# Nanobody replacements against a Prevotellaceae RNA polymerase sigma subunit

The starting design is a 120-residue nanobody bound, in the model, to RNA polymerase subunit sigma from Prevotellaceae, possibly a single domain of it. All structures and outcomes here are computed predictions, not assay measurements.

Target: MDNSSDTLRLDKFSRQLHNYLLLAHKSALLVSDVDKANLNILLTMLGGLDKDIIDAYYGLFGETAKPVEQLALKYRVTQDALREIIAKDLHRLSISPEWQMMMRRMKPIVQKKIGFTI

Starting design: QVQLQESGGGLVQAGGSLRLSCAASGSISNAITLGWYRQAPGKQRELVAAIIVGTILEYANSVKGRFTISRDNAANTVYLQMNSLKPEDTAVYYCNVLLYLSKDGRAEYWGQGTQVTVSS

The two are predicted to dock like this:
Amino acid sequence: MDNSSDTLRLDKFSRQLHNYLLLAHKSALLVSDVDKANLNILLTMLGGLDKDIIDAYYGLFGETAKPVEQLALKYRVTQDALREIIAKDLHRLSISPEWQMMMRRMKPIVQKKIGFTI
Amino acid sequence: QVQLQESGGGLVQAGGSLRLSCAASGSISNAITLGWYRQAPGKQRELVAAIIVGTILEYANSVKGRFTISRDNAANTVYLQMNSLKPEDTAVYYCNVLLYLSKDGRAEYWGQGTQVTVSS
Repeated sequence: MDNSSDTLRLDKFSRQLHNYLLLAHKSALLVSDVDKANLNILLTMLGGLDKDIIDAYYGLFGETAKPVEQLALKYRVTQDALREIIAKDLHRLSISPEWQMMMRRMKPIVQKKIGFTI
Repeated sequence: QVQLQESGGGLVQAGGSLRLSCAASGSISNAITLGWYRQAPGKQRELVAAIIVGTILEYANSVKGRFTISRDNAANTVYLQMNSLKPEDTAVYYCNVLLYLSKDGRAEYWGQGTQVTVSS
């Protein structure tokens, strides 16, 4: 599945989190079960609805990744509105102290892959 | 179960203003959408304005710049400020809420409607 065709409007900080969520779906080596547990705790800060959308979009915690089209139908919103929901969720988390601390504690190879440079 | 009660409708001259309120009997903090629809006689019901996931605002093209949707979280109330009213705005206005209950559960509620009549 080619999720890179979904164009989210993300600032620099939101892009870092976006890249980490993609990595968490793709690589158990780079994002361990402990890392995923910490990520799950971070995502609970969004609230139930927003977390369900993020979990499904990125295919996390046992979900298969779902395209914007499917999620928009499920929640009875336009695809553009759903993209905006995801972008706002990522932005809110990306500027949180909790996420900033997680990023600084990642291994350098993970930091590089998500676009975080000291 | 959530009950929705609209108020604030009435008769107003063209160019005038009205403010509609929709009070919910229970929490609407988990709303996916909060919205106002309207239906004129002989026409299909149409979306007027919506708040989506708390912050995204959408308006029908015919009301952009004239109507403003807002909410008061503490009061469980949704508002529609209607300015520069036109006779074509005459309709029954309905409050609608789509609630998030769980990953696989949602519930939709409608108010009974409030009449807005705009005289020329």

Numbering runs sequentially along each chain, without an antibody scheme. In CDR1, binder I32 rests on target L49 and Y75. In CDR2, I52, V53 and I56 cover target V77, L49, I85 and E84. In CDR3, L98 lies against target R76, while Y100 meets target G48, L49 and D52. Binder K103 and E108 form salt bridges with target E63 and R76, and binder R106 sits beside target K74.

Each round makes replacements in the binder and compares the result with the parent, the best design so far.

## Round 1: N30->D/V53->D/R106->L

Binder N30 has no steady contact, V53 packs against target L49 and I85, and R106 lies along target K74. The replacements are predicted to destabilize the complex greatly. The model cannot place the variant reliably. Putting a charge against hydrophobic side chains is a plausible cost, but the three effects cannot be separated.

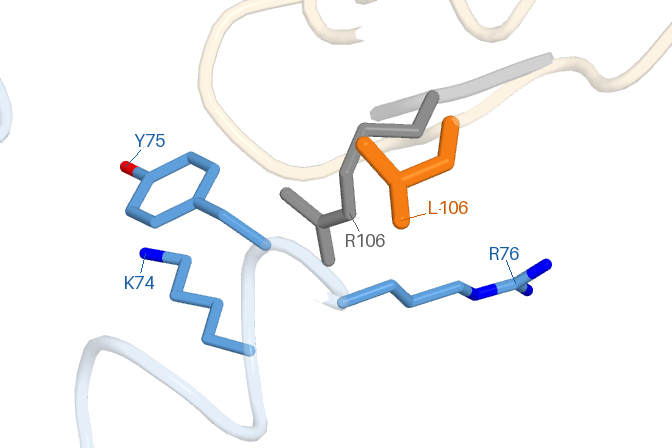
R106->L overlaid on the parent's pose near target K74, Y75 and R76, with the old side chain gray, the new one orange and target residues blue. Here and below, any dashes link polar atoms that lie close in one sampled model; the discussion ignores those that don't recur across predictions.

## Round 2: S29->P/N30->D/L98->Y

Binder S29 and N30 make no lasting contact, and L98 touches target R76. The predicted consequence for complex formation is a gain, and this variant becomes the parent. Y98 spans target Y75 and R76, and binder R106 also reaches Y75. The broader aromatic surface is the likeliest contributor, though P29 and D30, still out of contact, could help by shaping CDR1.

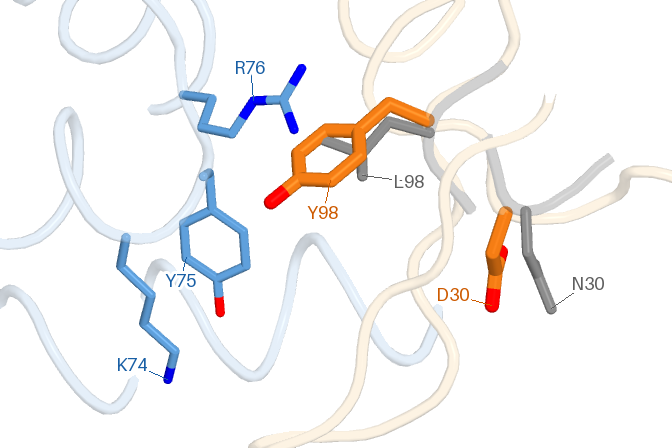
L98->Y and N30->D with target K74, Y75 and R76.

## Round 3: Y100->R

Binder Y100 lies against target G48, L49 and D52, hydrogen bonding to the last. With arginine here, predicted affinity falls sharply. R100 keeps G48 and L49 and forms a salt bridge with D52. That charge pair apparently cannot replace a rigid ring that supplies both packing and a hydrogen bond.

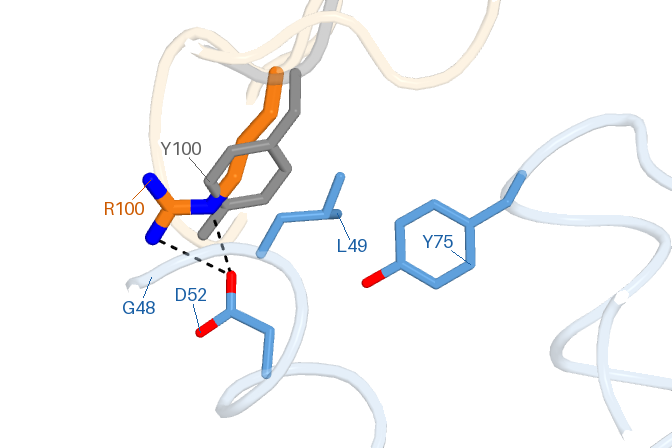
Y100->R with target G48, L49, D52 and Y75.

## Round 4: T55->S

Binder T55 in CDR2 hydrogen bonds to target K88. The replacement is predicted to stabilize the complex and is carried forward. S55 only grazes K88, which now bonds to the backbone of binder G54. Removing the threonine methyl may let the loop settle more comfortably against the helix.

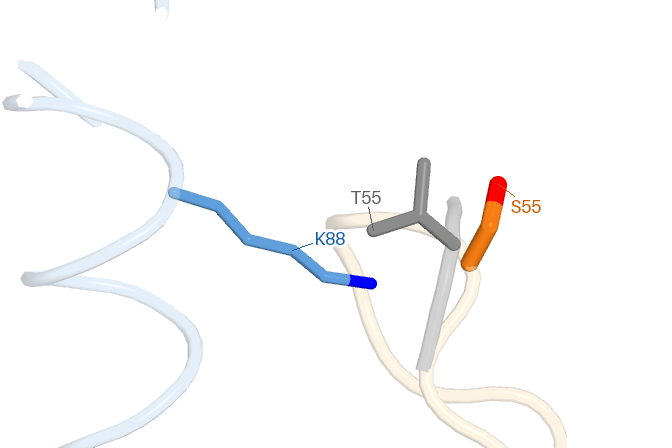
T55->S with target K88.

## Round 5: Y100->R

In the parent carrying S55, binder Y100 still covers target G48, L49 and D52. The computed result is a loss. R100 again pairs with D52, while binder K103 loses its contact with D52 and its backbone hydrogen bond to target K74. Tyrosine may therefore help position the neighboring stretch of CDR3.

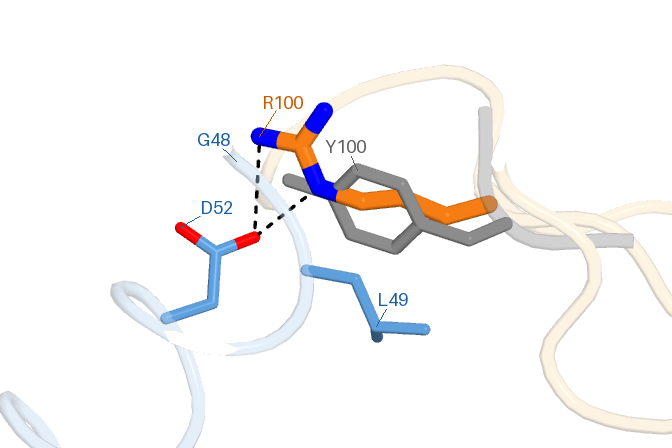
Y100->R with target G48, L49 and D52.

## Round 6: T33->R/Y98->F/S102->N

Binder T33 brushes target R76 and V77, and S102 brushes target D52. Y98 packs against target Y75 and R76 and, in this parent, hydrogen bonds to the K74 backbone. Affinity is expected to stay about the same, so the parent is retained. F98 keeps the packing without the hydrogen bond, R33 bonds to the R76 backbone, and N102 remains marginal. The ring at 98 seems more important than its hydroxyl, although R33 could be offsetting a loss.

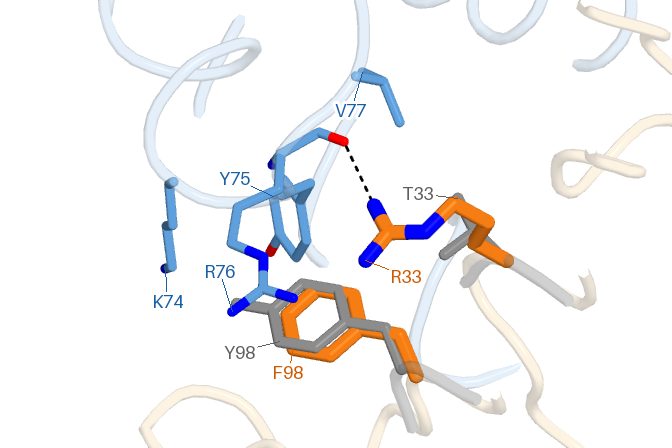
Y98->F and T33->R with target K74, Y75, R76 and V77.

## Round 7: V53->D/L99->K/Y100->R

Binder V53 and Y100 both touch target L49, with V53 also on I85 and Y100 on G48 and D52; L99 has no steady contact. The set is predicted to destabilize the complex severely. No dependable pose emerges. Y100->R is already unfavorable alone, and the other two new charges may add to its cost.

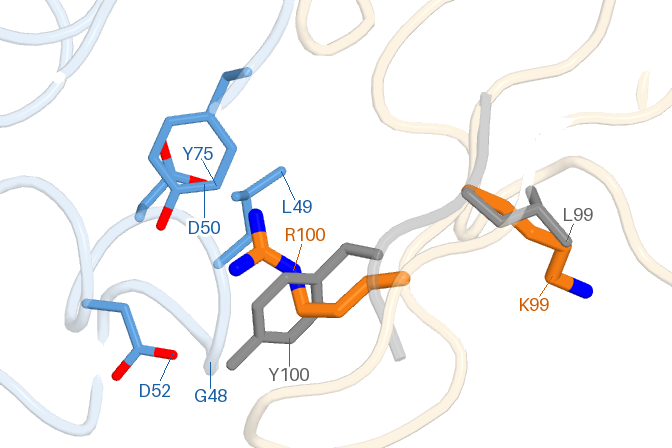
Y100->R and L99->K overlaid on the parent's pose near target G48, L49, D50, D52 and Y75.

## Round 8: T33->S/V53->D/R106->L

Binder T33 skims target R76 and V77, V53 rests on L49 and I85, and R106 lies across K74 and Y75. The model predicts a large loss in complex formation. The placement is again uncertain. Round 1 shares V53->D and R106->L, which casts suspicion on that pair without distinguishing between them.

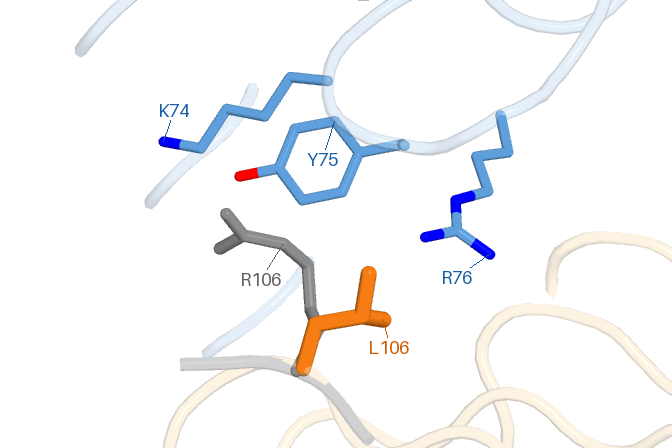
R106->L overlaid on the parent's pose near target K74, Y75 and R76.

## Round 9: V53->D

Binder V53, against target L49 and I85, is now replaced alone. Predicted affinity drops steeply. The nanobody shifts, leaving D53 without a steady partner. Binder G54 loses target K88, and Y98 loses target K74 and Y75. In this parent, the carboxylate appears to find nothing that repays the lost hydrophobic contact.

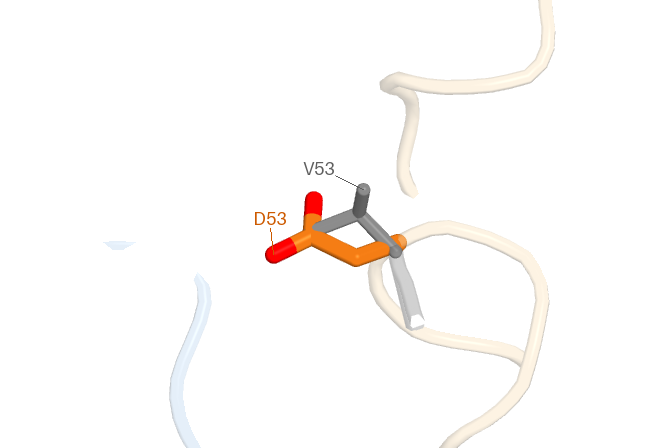
V53->D with the parent laid onto the variant's pose and no target residue drawn.

## Round 10: Y98->F/K103->L/E108->K

Binder Y98 contacts target K74, Y75 and R76. K103 touches target D52, pairs with E63 and makes a backbone hydrogen bond to K74, while E108 pairs with R76. The modelled complex is strongly destabilized. Its geometry is unresolved. Since F98 is tolerated in round 6, removing both salt bridges is the likelier cause.

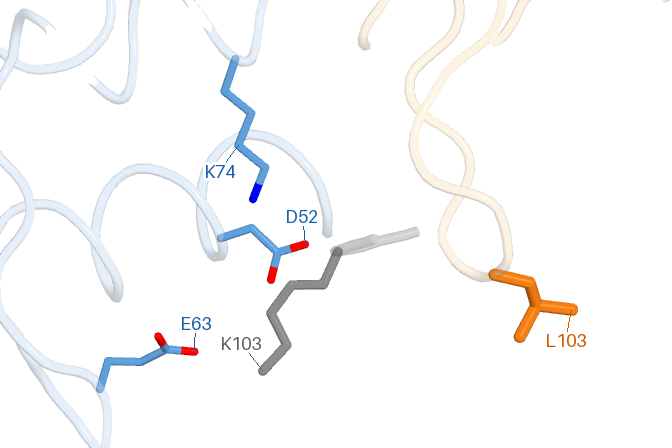
K103->L overlaid on the parent's pose near target D52, E63 and K74.

## Round 11: G54->N/E58->G/E108->R

Binder G54 bonds through its backbone to target K88, E58 hydrogen bonds to T78, and E108 pairs with R76. The predicted consequence is a large loss. The model settles on no trustworthy arrangement. Arginine at 108 would face another arginine, and exchanging glycines in and out of CDR2 could also reshape that loop.

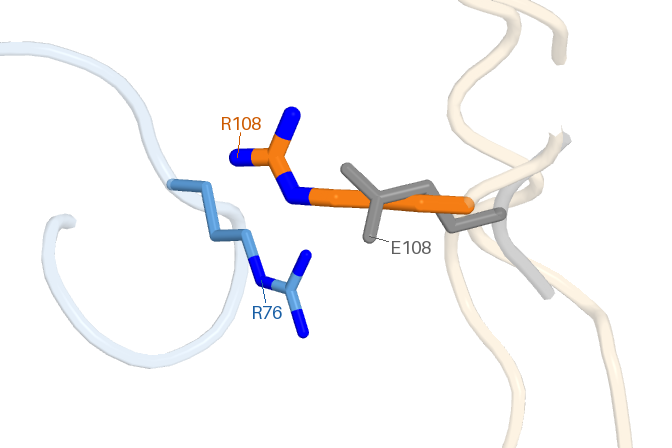
E108->R overlaid on the parent's pose near target R76.

## Round 12: I32->S/T33->Y/E108->R

Binder I32 packs against target L49 and Y75, T33 lightly touches R76 and V77, and E108 pairs with R76. Affinity is expected to decrease greatly. There is no reliable pose to inspect. Lost hydrophobic cover at 32, added bulk at 33 and charge reversal at 108 could each contribute.

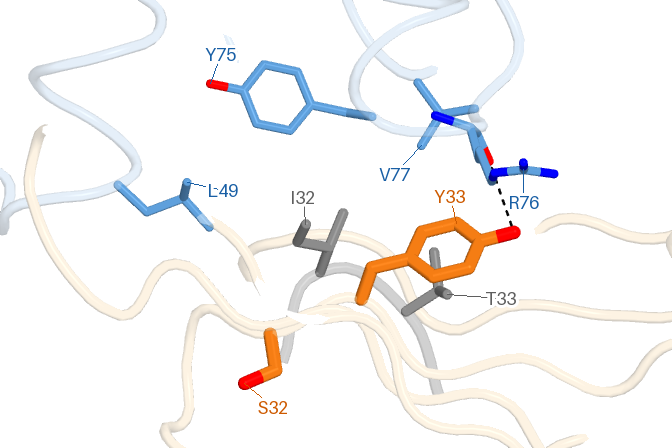
T33->Y and I32->S with target L49, Y75, R76 and V77.

## Round 13: V53->R/Y98->R/R106->Q

Binder V53 covers target L49 and I85, while Y98 and R106 share the target surface around K74 and Y75. The replacements are predicted to destabilize the complex heavily. The nanobody moves: R53 grazes target I41, R98 and Q106 meet target M45, and R98 pairs with target E98. Binder I32 and G54 lose their partners. The new salt bridge seems a poor exchange for the original packing.

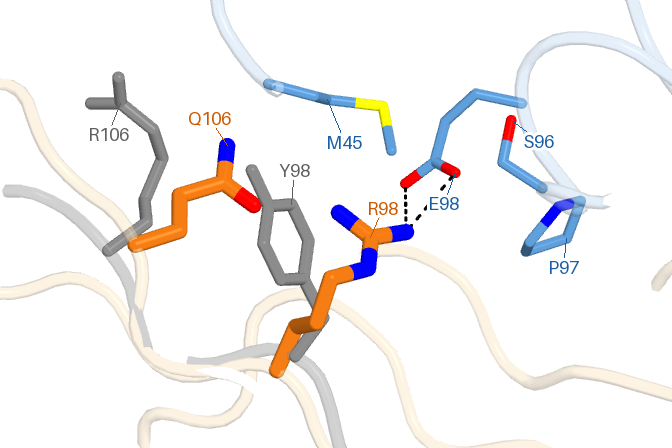
Y98->R and R106->Q with the parent laid onto the variant's pose, near target M45, S96, P97 and E98.

## Round 14: A31->M/I56->Y/Y100->H

Binder A31 just reaches target L49, I56 lies on E84 and I85, and Y100 covers G48, L49 and D52. The computed outcome is a large loss. M31 adds little, Y56 trades I85 for A81, and H100 keeps the D52 hydrogen bond but leaves G48. Poorer fit at either 56 or 100 could account for it.

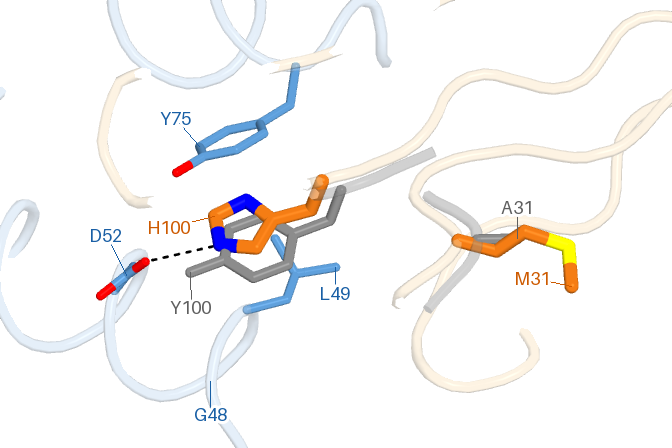
Y100->H and A31->M with target G48, L49, D52 and Y75.

## Round 15: S55->G/Y98->R/R106->I

Binder S55 grazes target K88, Y98 contacts K74, Y75 and R76, and R106 lies on K74 and Y75. Predicted affinity decreases. G55 has no steady contact, and I106 keeps only Y75. R98 bonds to the R76 backbone but gives up Y75 and brings like charges together, which may be part of the cost.

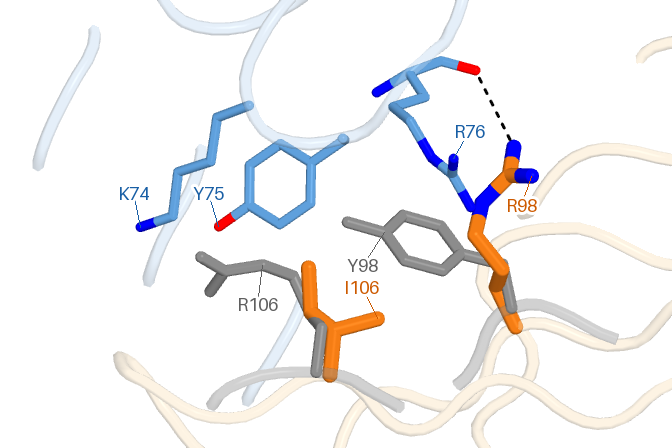
Y98->R and R106->I with target K74, Y75 and R76.

## Round 16: V53->D/E58->Q/L101->I

Binder V53 rests on target L49 and I85, E58 hydrogen bonds to T78, and L101 has no steady contact. The set is predicted to stabilize the complex and becomes the parent. D53 keeps I85 and engages target K88 through a salt bridge and a backbone hydrogen bond, despite nearby target D50 and D89. Binder S55 takes over the K88 bond from G54, and Y98 loses its bond to K74. Q58 only brushes T78, and I101 stays out of contact.

Because V53->D is so unfavorable alone, it evidently depends on one or both companions. Neutralizing E58 may make room for another negative charge in CDR2, but the contacts do not establish this.

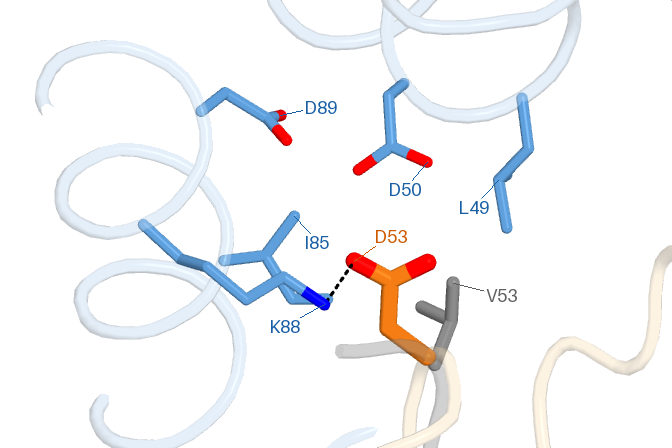
V53->D with target L49, D50, I85, K88 and D89.

## Round 17: D53->G/S55->G/Y98->F

Binder D53 and S55 both hold target K88, D53 also touches I85, and Y98 covers Y75 and R76. The model predicts a large loss. G53 hardly reaches I85 and G55 has no steady partner, while F98 keeps its packing and binder I52 gains target V77. Releasing K88 and loosening CDR2 with glycines probably explains the result.

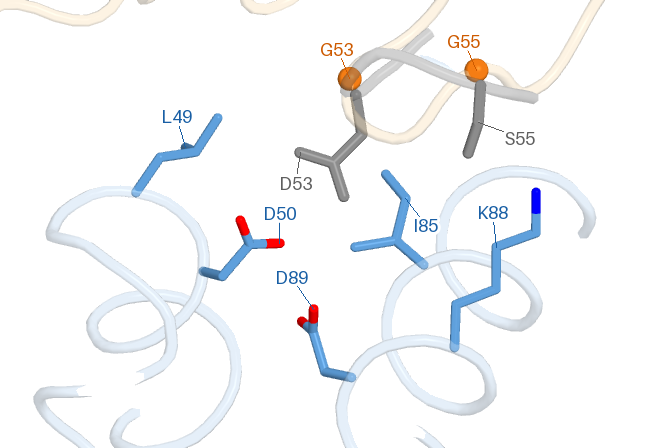
D53->G and S55->G with target L49, D50, I85, K88 and D89.

## Round 18: R106->W

Binder R106 packs against target K74 and Y75, although it shares the lysine's charge. With tryptophan here, affinity is expected to decrease. W106 makes no steady contact. Arginine's long, flexible side chain seems to provide packing worth more than the repulsion it brings.

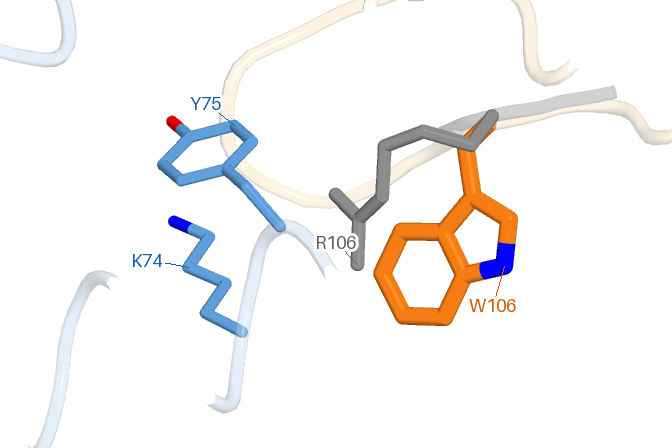
R106->W with target K74 and Y75.

## Round 19: D53->A/Y100->V/S102->Q

Binder D53 engages target I85 and K88, and S102 grazes D52. Y100 lies on target G48, L49 and D52, now hydrogen bonding to the G48 backbone as well as D52. The set is predicted to destabilize the complex greatly. No convincing pose remains, plausibly because anchors in CDR2 and CDR3 are removed together.

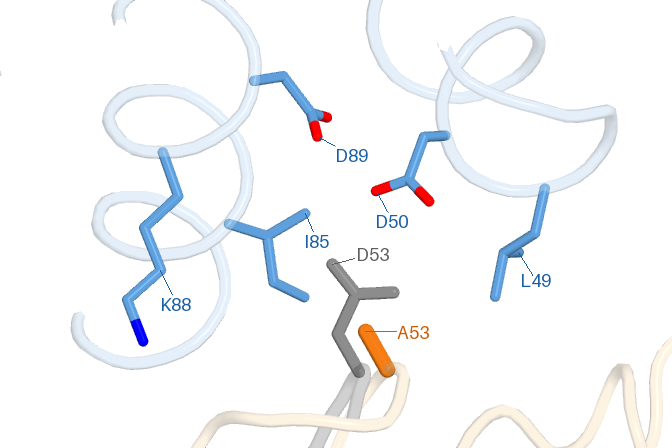
D53->A with target L49, D50, I85, K88 and D89.

## The final design

The best design overall comes from round 16 and carries S29->P/N30->D/V53->D/T55->S/E58->Q/L98->Y/L101->I. Its interface is modelled with confidence, and it is predicted to bind far better than the starting design.

Final design: QVQLQESGGGLVQAGGSLRLSCAASGSIPDAITLGWYRQAPGKQRELVAAIIDGSILQYANSVKGRFTISRDNAANTVYLQMNSLKPEDTAVYYCNVYLYISKDGRAEYWGQGTQVTVSS

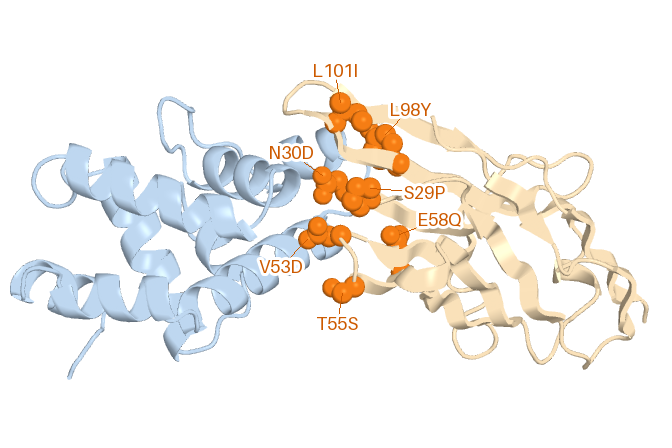
The whole final complex, with the target pale blue, the binder pale orange and side chains that differ from the start as orange spheres.

## What this target wants from a binder

The predictions favor hydrophobic and aromatic cover over target L49, Y75 and I85, with matched charges around it. Binder Y100 has direct support from single replacements: its ring and hydroxyl suit target G48, L49 and D52 better than arginine does. An aromatic ring at binder 98 suits target Y75 and R76. Aliphatic I32 and I56 cover target L49 and I85, though neither is tested alone.

At target K88, the models favor serine at binder 55, and aspartate at 53 when accompanied by Q58 and I101. With E58 and L101, valine is much preferred at 53. They also favor keeping binder K103 opposite target E63, E108 opposite R76, and R106 along K74 and Y75, although the evidence for 103 and 108 comes only from combined replacements.

The predictions argue against trading the aromatic rings for arginine, reversing the charge at 108, putting glycines at both 53 and 55, or placing tryptophan at 106. An added salt bridge does not ensure a predicted gain, and a replacement that is unfavorable alone can belong to a favorable combination.